# Editing an antibody Fv against BtrV

The target is BtrV, a putative anti-sigma factor antagonist from Bordetella bronchiseptica.

Target sequence: MKLTMDKIDGMLIACLQGVVNSANAEQLEAELAAQVDKGERRVVLDLGRLDYISSAGLRVVLLVAKQLRQVQGELVLCELKPHVREVFEISGFLSIFPVANSREAAAAAFKTALPR

Starting Fv, numbered sequentially along each chain: VH: QVQLVESGGGVVRPGRSLRLSCAASGFTVSSHNMNWVRQAPGKGLEWVAYISSKEGIKYYRDSVKGRFTISRDDSKNTLYLQMNSLRTEDTAVYYCARMEDSLLILFTGDPNANVWGLGTTVTVSS VL: DIVMTQSPLSLSVTPGEPASISCRSSQSLSDGDSDGLLDWYLQKPGHSPQLLIYLVSNRFSGVPDRFSGSGSGTEYTLKISRVEAEDVGVYYCMQSSIFPYTFGQGTKLEIK

Folding the sequences together gives this model.
């Protein structure tokens, strides 16, 4: 698993690559939680290079989303490949998270205005 | 108040068809994973069919594949089970159920994450 | 298909005494890469099933703390620390890790 981050227009773009499973889920949680602790509030999780995610990985996504909600932040998902999209659909995530087709479209999915 | 109400059960001969309906109130059917579960007289629970929330991905137990179709009508907020080519072993009480994924239950704490109807009885006999 | 096997199939308990129900799966529900999606249901006489325990060990909303669940891999247990009259019914374990979802045969709990 590889996680790269970029900050664009007041949003944190977290690009997740490869495989997320029980072996690396704690590391993923720690890295994302640290960004929220540093004050990031508008987080885009780009899944376009994600090949596989286990239930341990799905739990991390929920925990980070809960952390953001507690500080009035938001999590947006984008770039889901078909098989990953099915996993998120069956888990009910597509009913509770905003989903955009691309990271460019993700900015419009946030409900809150950008900071001035 | 969240509620599920099944209807459309009855007594039919083998080879005939029935359509079961499940009317939902207090929530939107297309926003949740929905299931049909059946229970033959004096027997245990048996999962029958599943439809996912928004995209409507469907799964069936092998014994009903090709004969049963799960569907929903979002304008009527109703789940359906079309049952064709009925057999005597299909005799059961049929429940519709909202059964959220357990990770989602843990995350949301939603007391309505698992809701079952009262069931509708289907009897297939010659 | 994953076969869920419950033991015992029938249980008669004196009020206030503990009860324990086992559920074994034909293959692991908690592989190294995923959590086991193992739930427990109660069907009271004349009623539809109700969720008691989800994700092995979490009590659903409104479920008394005398109910607890545990287990991993292929072995799971539901415990009732002190059985009450309202606990009468049939208990089912269910896995939702892999389609088709499958239930155990059920365990009928009665009061002596």
């Amino acid at each position: 698993m590889k996680l790269t981050m970029d900050k664009i227009d007041g949003m944190l773009i977290a690009c997740l690559q490869g495989v997320v499973n029980s072996a690396n889920a704690e590391q993923l949680e720690a890295e994302l939680a640290a960004q929220v602790d540093k004050g990031e509030r508008r987080v885009v999780l780009d899944l376009g290079r994600l090949d596989y995610i286990s239930s341990a990985g799905l739990r991390v996504v929920l925990l980070v989303a809960k952390q953001l909600r507690q500080v009035q932040g938001e999590l947006v998902l984008c770039e889901l490949k078909p098989h990953v999209r099915e996993v998120f659909e069956i888990s009910g995530f597509l009913s509770i998270f905003p989903v955009a087709n691309s990271r460019e479209a993700a900015a419009a999915a946030f409900k809150t205005a950008l900071p001035r | 108040q969240v509620q599920l109400v099944e209807s459309g059960g009855g007594v039919v001969r083998p080879g005939r068809s029935l359509r079961l309906s499940c009317a939902a109130s207090g929530f939107t059917v297309s926003s949740h994973n929905m299931n049909w579960v059946r229970q033959a007289p004096g027997k245990g629970l048996e999962w029958v069919a599943y439809i996912s929330s928004k995209e409507g991905i469907k799964y069936y137990r092998d014994s009903v594949k090709g004969r049963f179709t799960i569907s929903r009508d979002d304008s009527k907020n109703t789940l359906y089970l079309q049952m064709n080519s009925l057999r005597t072993e299909d005799t059961a009480v049929y429940y519709c159920a909202r059964m959220e994924d357990s990770l989602l239950i843990l995350f949301t704490g939603d007391p309505n994450a698992n809701v079952w109807g009262l069931g509708t009885t289907v009897t297939v006999s010659s | 298909d994953i076969v869920m096997t419950q033991s015992p199939l029938s249980l008669s308990v004196t009020p206030g005494e503990p009860a324990s129900i086992s559920c074994r799966s034909s293959q692991s529900l908690s592989d190294g890469d995923s959590d086991g999606l193992l739930d427990w249901y109660l069907q009271k006489p004349g009623h539809s099933p109700q969720l008691l325990i989800y994700l092995v060990s979490n009590r659903f909303s409104g479920v008394p703390d005398r109910f607890s669940g545990s287990g991993s891999g292929t072995e799971y247990t539901l415990k009732i620390s002190r059985v009450e009259a309202e606990d009468v019914g049939v208990y089912y374990c269910m896995q939702s890790s892999i389609f088709p979802y499958t239930f155990g045969q059920g365990t009928k709990l009665e009061i002596k």

Every structure and binding outcome here is a computed prediction, not a measurement.

## Heavy S53Y, I57N and D101S

In CDR-H2, heavy S53 hydrogen-bonds to target E89 and S95, and heavy I57 lies against target E86 and E89. In CDR-H3, heavy D101 touches target S91. What does replacing all three do?

Prediction: The mutant is a poorer predicted binder than the starting design, which remains the reference, meaning the best so far. Each new side chain makes a hydrogen bond, but heavy N33 and K54 lose theirs, which may outweigh the gains.

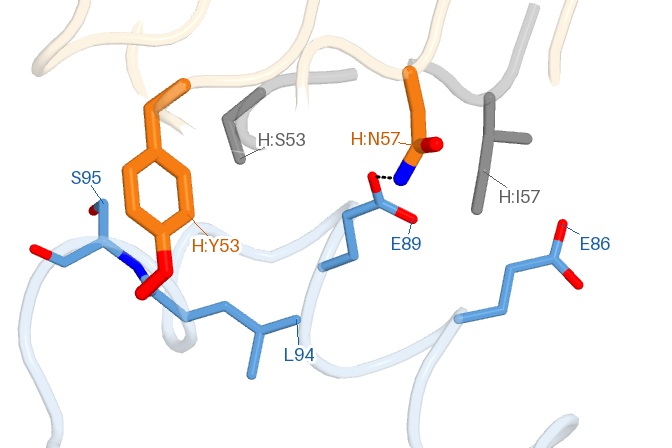
Heavy S53Y and I57N, with old side chains gray, new ones orange, and target E86, E89, L94 and S95 blue. Dashes in these pictures mark polar contacts in a single prediction; the discussion ignores those that don't recur across predictions.

## Heavy Y50F, K54I and E55K

Heavy Y50 grazes target I90. Heavy K54 rests on target L94 and S95, its backbone bonding to E89, while heavy E55 salt-bridges target R85. How do these CDR-H2 edits fare?

Prediction: Together they are predicted to be harmless, and the reference stays. Heavy K55 faces a like charge in target R85, but added hydrophobic packing, including heavy F50 on target I90, may compensate.

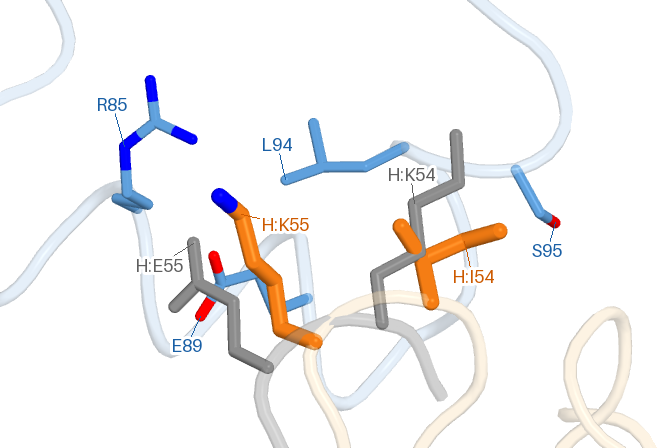
Heavy E55K and K54I beside target R85, E89, L94 and S95.

## Heavy K54Y

What if tyrosine alone replaces the lysine beside target E89, L94 and S95?

Prediction: This mutant is expected to be a far weaker binder. No reliable pose emerges, so a poor fit for the large ring is only a guess.

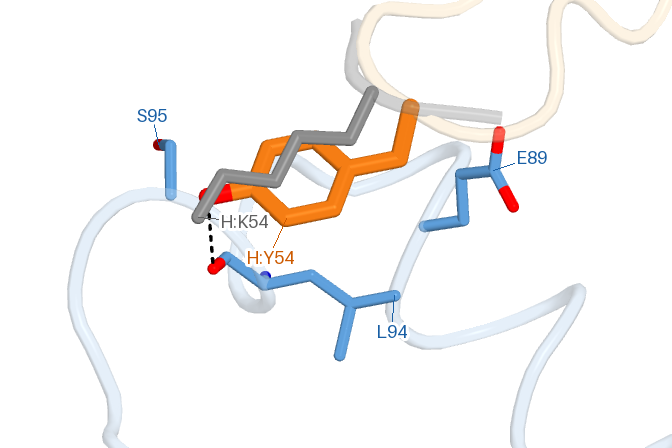
Heavy K54Y with target E89, L94 and S95.

## Heavy K54R

Arginine keeps the lysine's positive charge near target E89. Does the swap matter?

Prediction: It is predicted to be harmful. The complex is too uncertain to read contacts from, but charge alone seems not to define this position's needs.

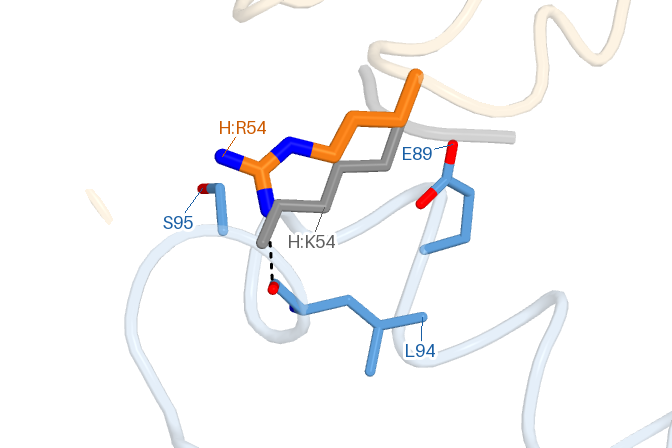
Heavy K54R near target E89, L94 and S95.

## Heavy K54D, light G32Y and S97N

Here the same lysine becomes an acid. Light G32, in CDR-L1, bonds to target S22 through its backbone, and light S97, in CDR-L3, has no stable contact. What follows from editing all three?

Prediction: The mutant is predicted to bind far more weakly. Without a dependable pose, the cause remains unclear.

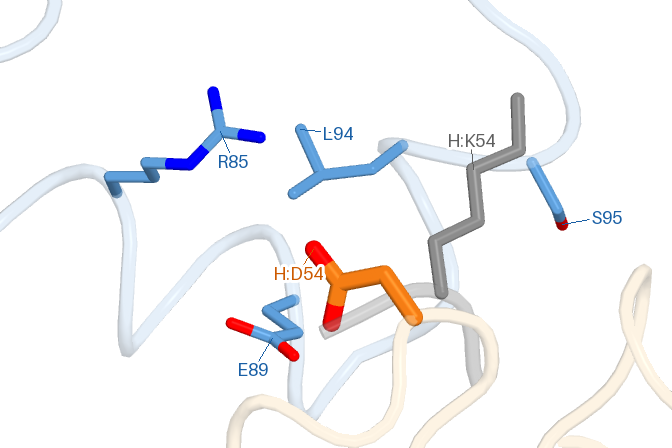
Heavy K54D with target R85, E89, L94 and S95.

## Heavy D101N

Heavy D101 sits against target S91. What happens when its carboxylate becomes an amide?

Prediction: The result is a far better predicted binder and becomes the reference. Heavy N101 still touches target S91, while heavy Y50 gains a hydrogen bond to the backbone of target I90 and heavy Y59 packs against that residue. A neutral side chain probably costs less to bury than an unpaired charge.

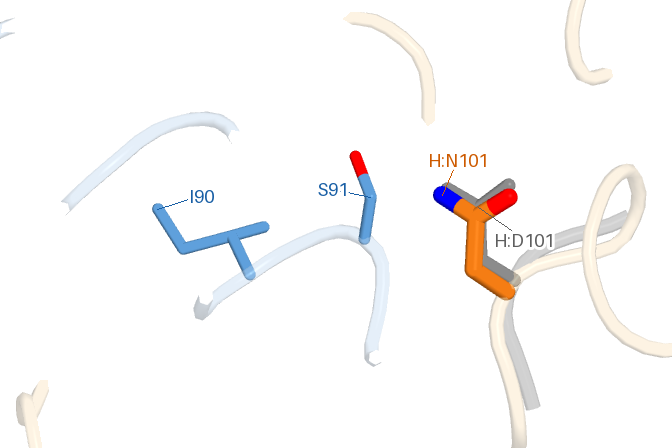
Heavy D101N beside target I90 and S91.

## Heavy N33Y, S53Y and N101S

Heavy N33, in CDR-H1, bonds to the backbone of target I90. Heavy S53 bonds to target S95, and heavy N101 meets target S91. How do two tyrosines and a serine compare?

Prediction: Much weaker binding is expected, and the Fv cannot be placed with confidence. The rings may crowd the interface, though no edit is tested separately.

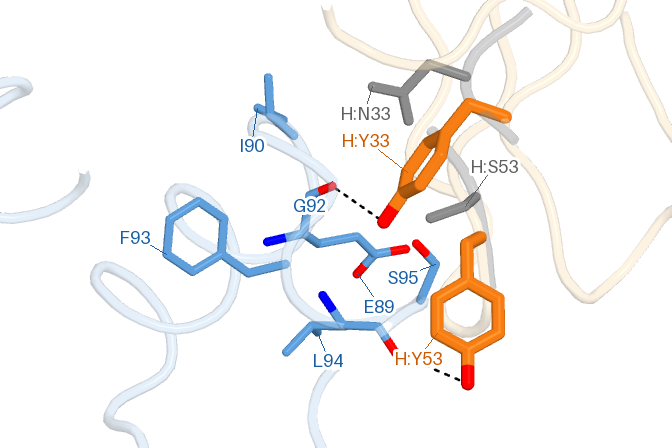
Heavy N33Y and S53Y with target E89, I90 and G92 through S95.

## Heavy N101L and L104F, light G32Y

Heavy N101 contacts target S91, heavy L104 covers target G92 and I96, and light G32 now only brushes target S22. What does more hydrophobic bulk do?

Prediction: The combination is predicted to be harmful. Heavy F104 keeps the leucine's partners, heavy L101 shifts to target I90, and light Y32 bonds to target Y52 and S55. Lost hydrogen bonds to target I90 and S95 may explain the decline.

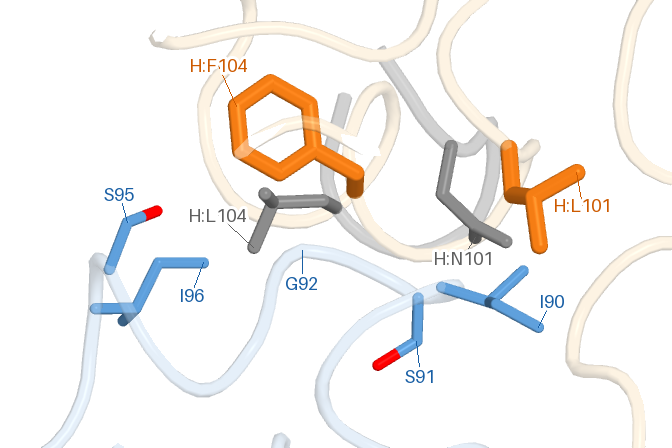
Heavy L104F and N101L against target I90, S91, G92, S95 and I96.

## Heavy S53G and K54R, light L29M

Heavy S53 and K54 both contact target S95 in the reference, while light L29 has no lasting partner. Does this trio shift the balance?

Prediction: The mutant is predicted to bind about as tightly, so the reference is unchanged. Heavy R54 reaches target L94 and V99 but approaches positively charged R85. Since arginine alone was unfavorable earlier, the neighboring glycine may be giving it room.

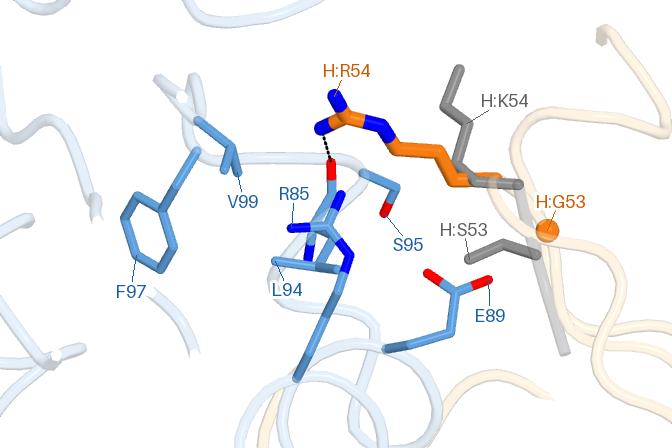
Heavy K54R and S53G among target R85, E89, L94, S95, F97 and V99.

## Heavy E55S and N101S, light S34D

Heavy E55 pairs with target R85, heavy N101 touches target S91, and light S34 rests on target A56. What comes of removing one acid and adding another?

Prediction: This is a poorer predicted binder. All three new residues form hydrogen bonds, light D34 with target S55 and A56. These apparently fail to repay the lost salt bridge and the reduced contact with target I90.

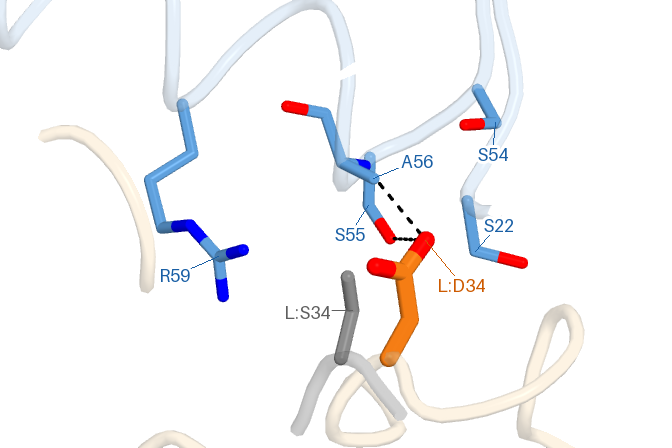
Light S34D near target S22, S54, S55, A56 and R59.

## Heavy S52A, E55S and N101S

Heavy S52 hydrogen-bonds to target E89. What if it loses its hydroxyl, alongside the same two serine edits near target R85 and S91?

Prediction: The mutant is expected to be a far weaker binder. Heavy A52 still touches target E89 but cannot replace the bond, and bonds to target S95 and I90 also vanish. The steeper drop suggests the hydroxyl matters, although this mutant also lacks light S34D.

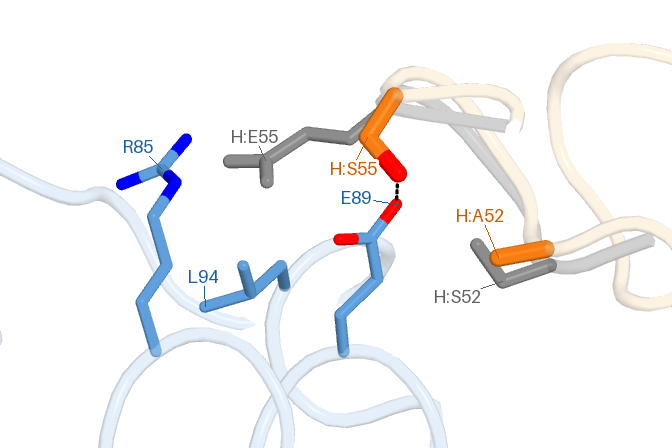
Heavy E55S and S52A beside target R85, E89 and L94.

## Heavy N33L and G56S, light S34E

Heavy N33 bonds to the backbone of target I90, heavy G56 skims target E89, and light S34 contacts target A56. How does this set fare?

Prediction: It is predicted to bind slightly more tightly, and all three edits join the reference. Heavy L33 trades the hydrogen bond for packing on target G92, while the other two keep their partners. Added contacts from heavy I57 to target I90 and heavy L104 to target L62 may supply the small gain.

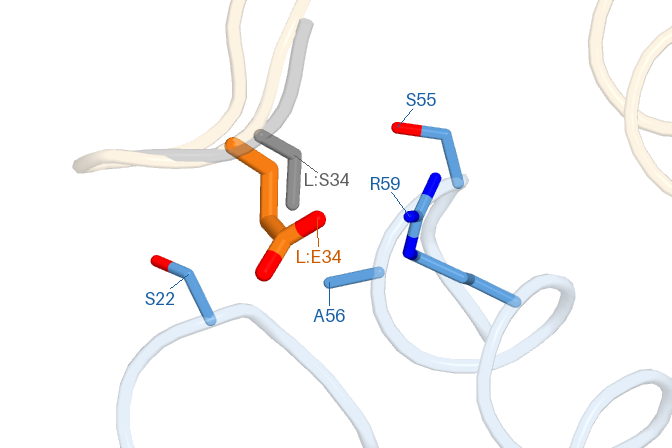
Light S34E with target S22, S55, A56 and R59.

## Heavy S52I, K54W and F107I

Heavy S52 bonds to target E89, and heavy K54 to target E89 and L94. Heavy F107, in CDR-H3, lies along target helix residues L62, K66 and R69. What do three hydrophobic replacements do?

Prediction: They are predicted to be very harmful. No trustworthy pose shows why, though losing the serine hydroxyl is one candidate.

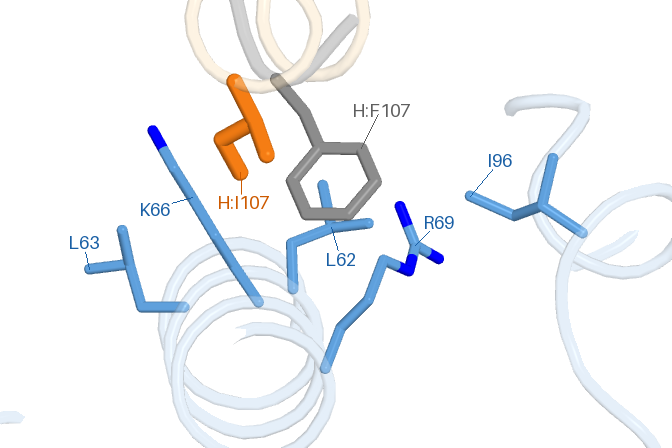
Heavy F107I against target L62, L63, K66, R69 and I96.

## Heavy S52K

Lysine could in principle turn the serine's hydrogen bond with target E89 into a salt bridge. How does it compare?

Prediction: The mutant is a far poorer predicted binder, with no settled pose. This isolated edit suggests that the site needs a small hydrogen-bond donor, consistent with the alanine and isoleucine mutants.

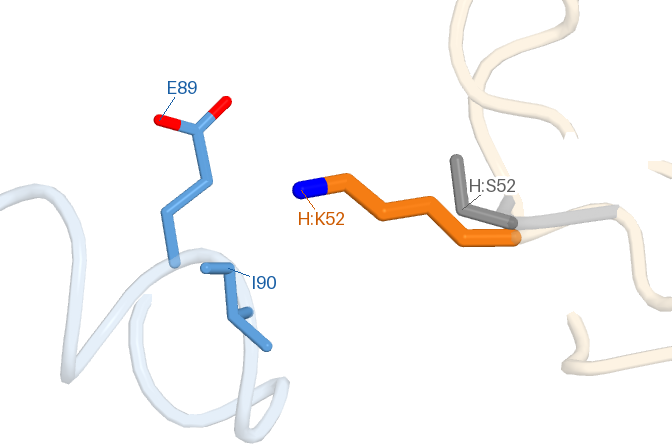
Heavy S52K near target E89 and I90, with the old binder laid onto the new pose.

## Heavy K54H and E55Q, light E34I

Heavy K54 bonds to target E89 and L94. Heavy E55 pairs with target R85 but also lies near acidic E89, and light E34 touches target A56. What happens when all three charged residues are replaced?

Prediction: The mutant is expected to be a stronger binder and becomes the reference. Heavy H54 makes only glancing contact, and heavy Q55 holds target E89 without the salt bridge. Light I34 packs against target S55 and R59, while light D31 gains bonds to the backbone of target S55 and A56. Reduced repulsion and a better-seated CDR-L1 may both contribute.

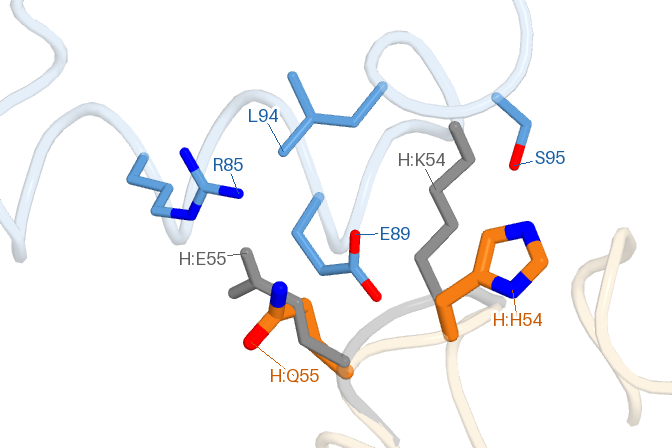
Heavy E55Q and K54H beside target R85, E89, L94 and S95.

## The resulting design

The best design overall carries heavy N33L, K54H, E55Q, G56S and D101N, plus light S34I. It is a far better predicted binder than the start, with a confidently modeled interface.

Final sequence: VH: QVQLVESGGGVVRPGRSLRLSCAASGFTVSSHLMNWVRQAPGKGLEWVAYISSHQSIKYYRDSVKGRFTISRDDSKNTLYLQMNSLRTEDTAVYYCARMENSLLILFTGDPNANVWGLGTTVTVSS VL: DIVMTQSPLSLSVTPGEPASISCRSSQSLSDGDIDGLLDWYLQKPGHSPQLLIYLVSNRFSGVPDRFSGSGSGTEYTLKISRVEAEDVGVYYCMQSSIFPYTFGQGTKLEIK

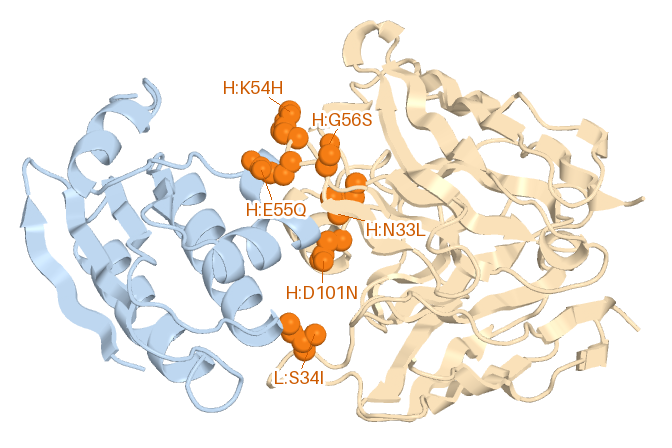
The whole final complex, with the target pale blue, the binder pale orange and side chains that differ from the start as orange spheres.

## What BtrV wants from a binder

The predictions favor a polar grip on target E86, E89 and S95, supplied by the hydroxyls of heavy Y59, S52 and S53 respectively. They also favor a neutral amide at heavy 101 beside target S91, the only improvement traced to a single edit.

Hydrophobic packing surrounds these bonds. Heavy Y50 and I57 cover target I90, heavy L33 meets target G92, and heavy L104 and F107 span the patch around target L62. On the light chain, D31 bonds to target S54 through A56, while light D33 and I34 offer target R59 a salt bridge and packing.

The predictions disfavor replacing heavy S52, and placing tyrosine or arginine alone at heavy 54. Tyrosine at heavy 53 and serine at heavy 101 appear only in poorer predicted binders, though always with other edits. The salt bridge to target R85 seems dispensable, and new hydrogen bonds appear to offer little when they displace those to target I90 and S95.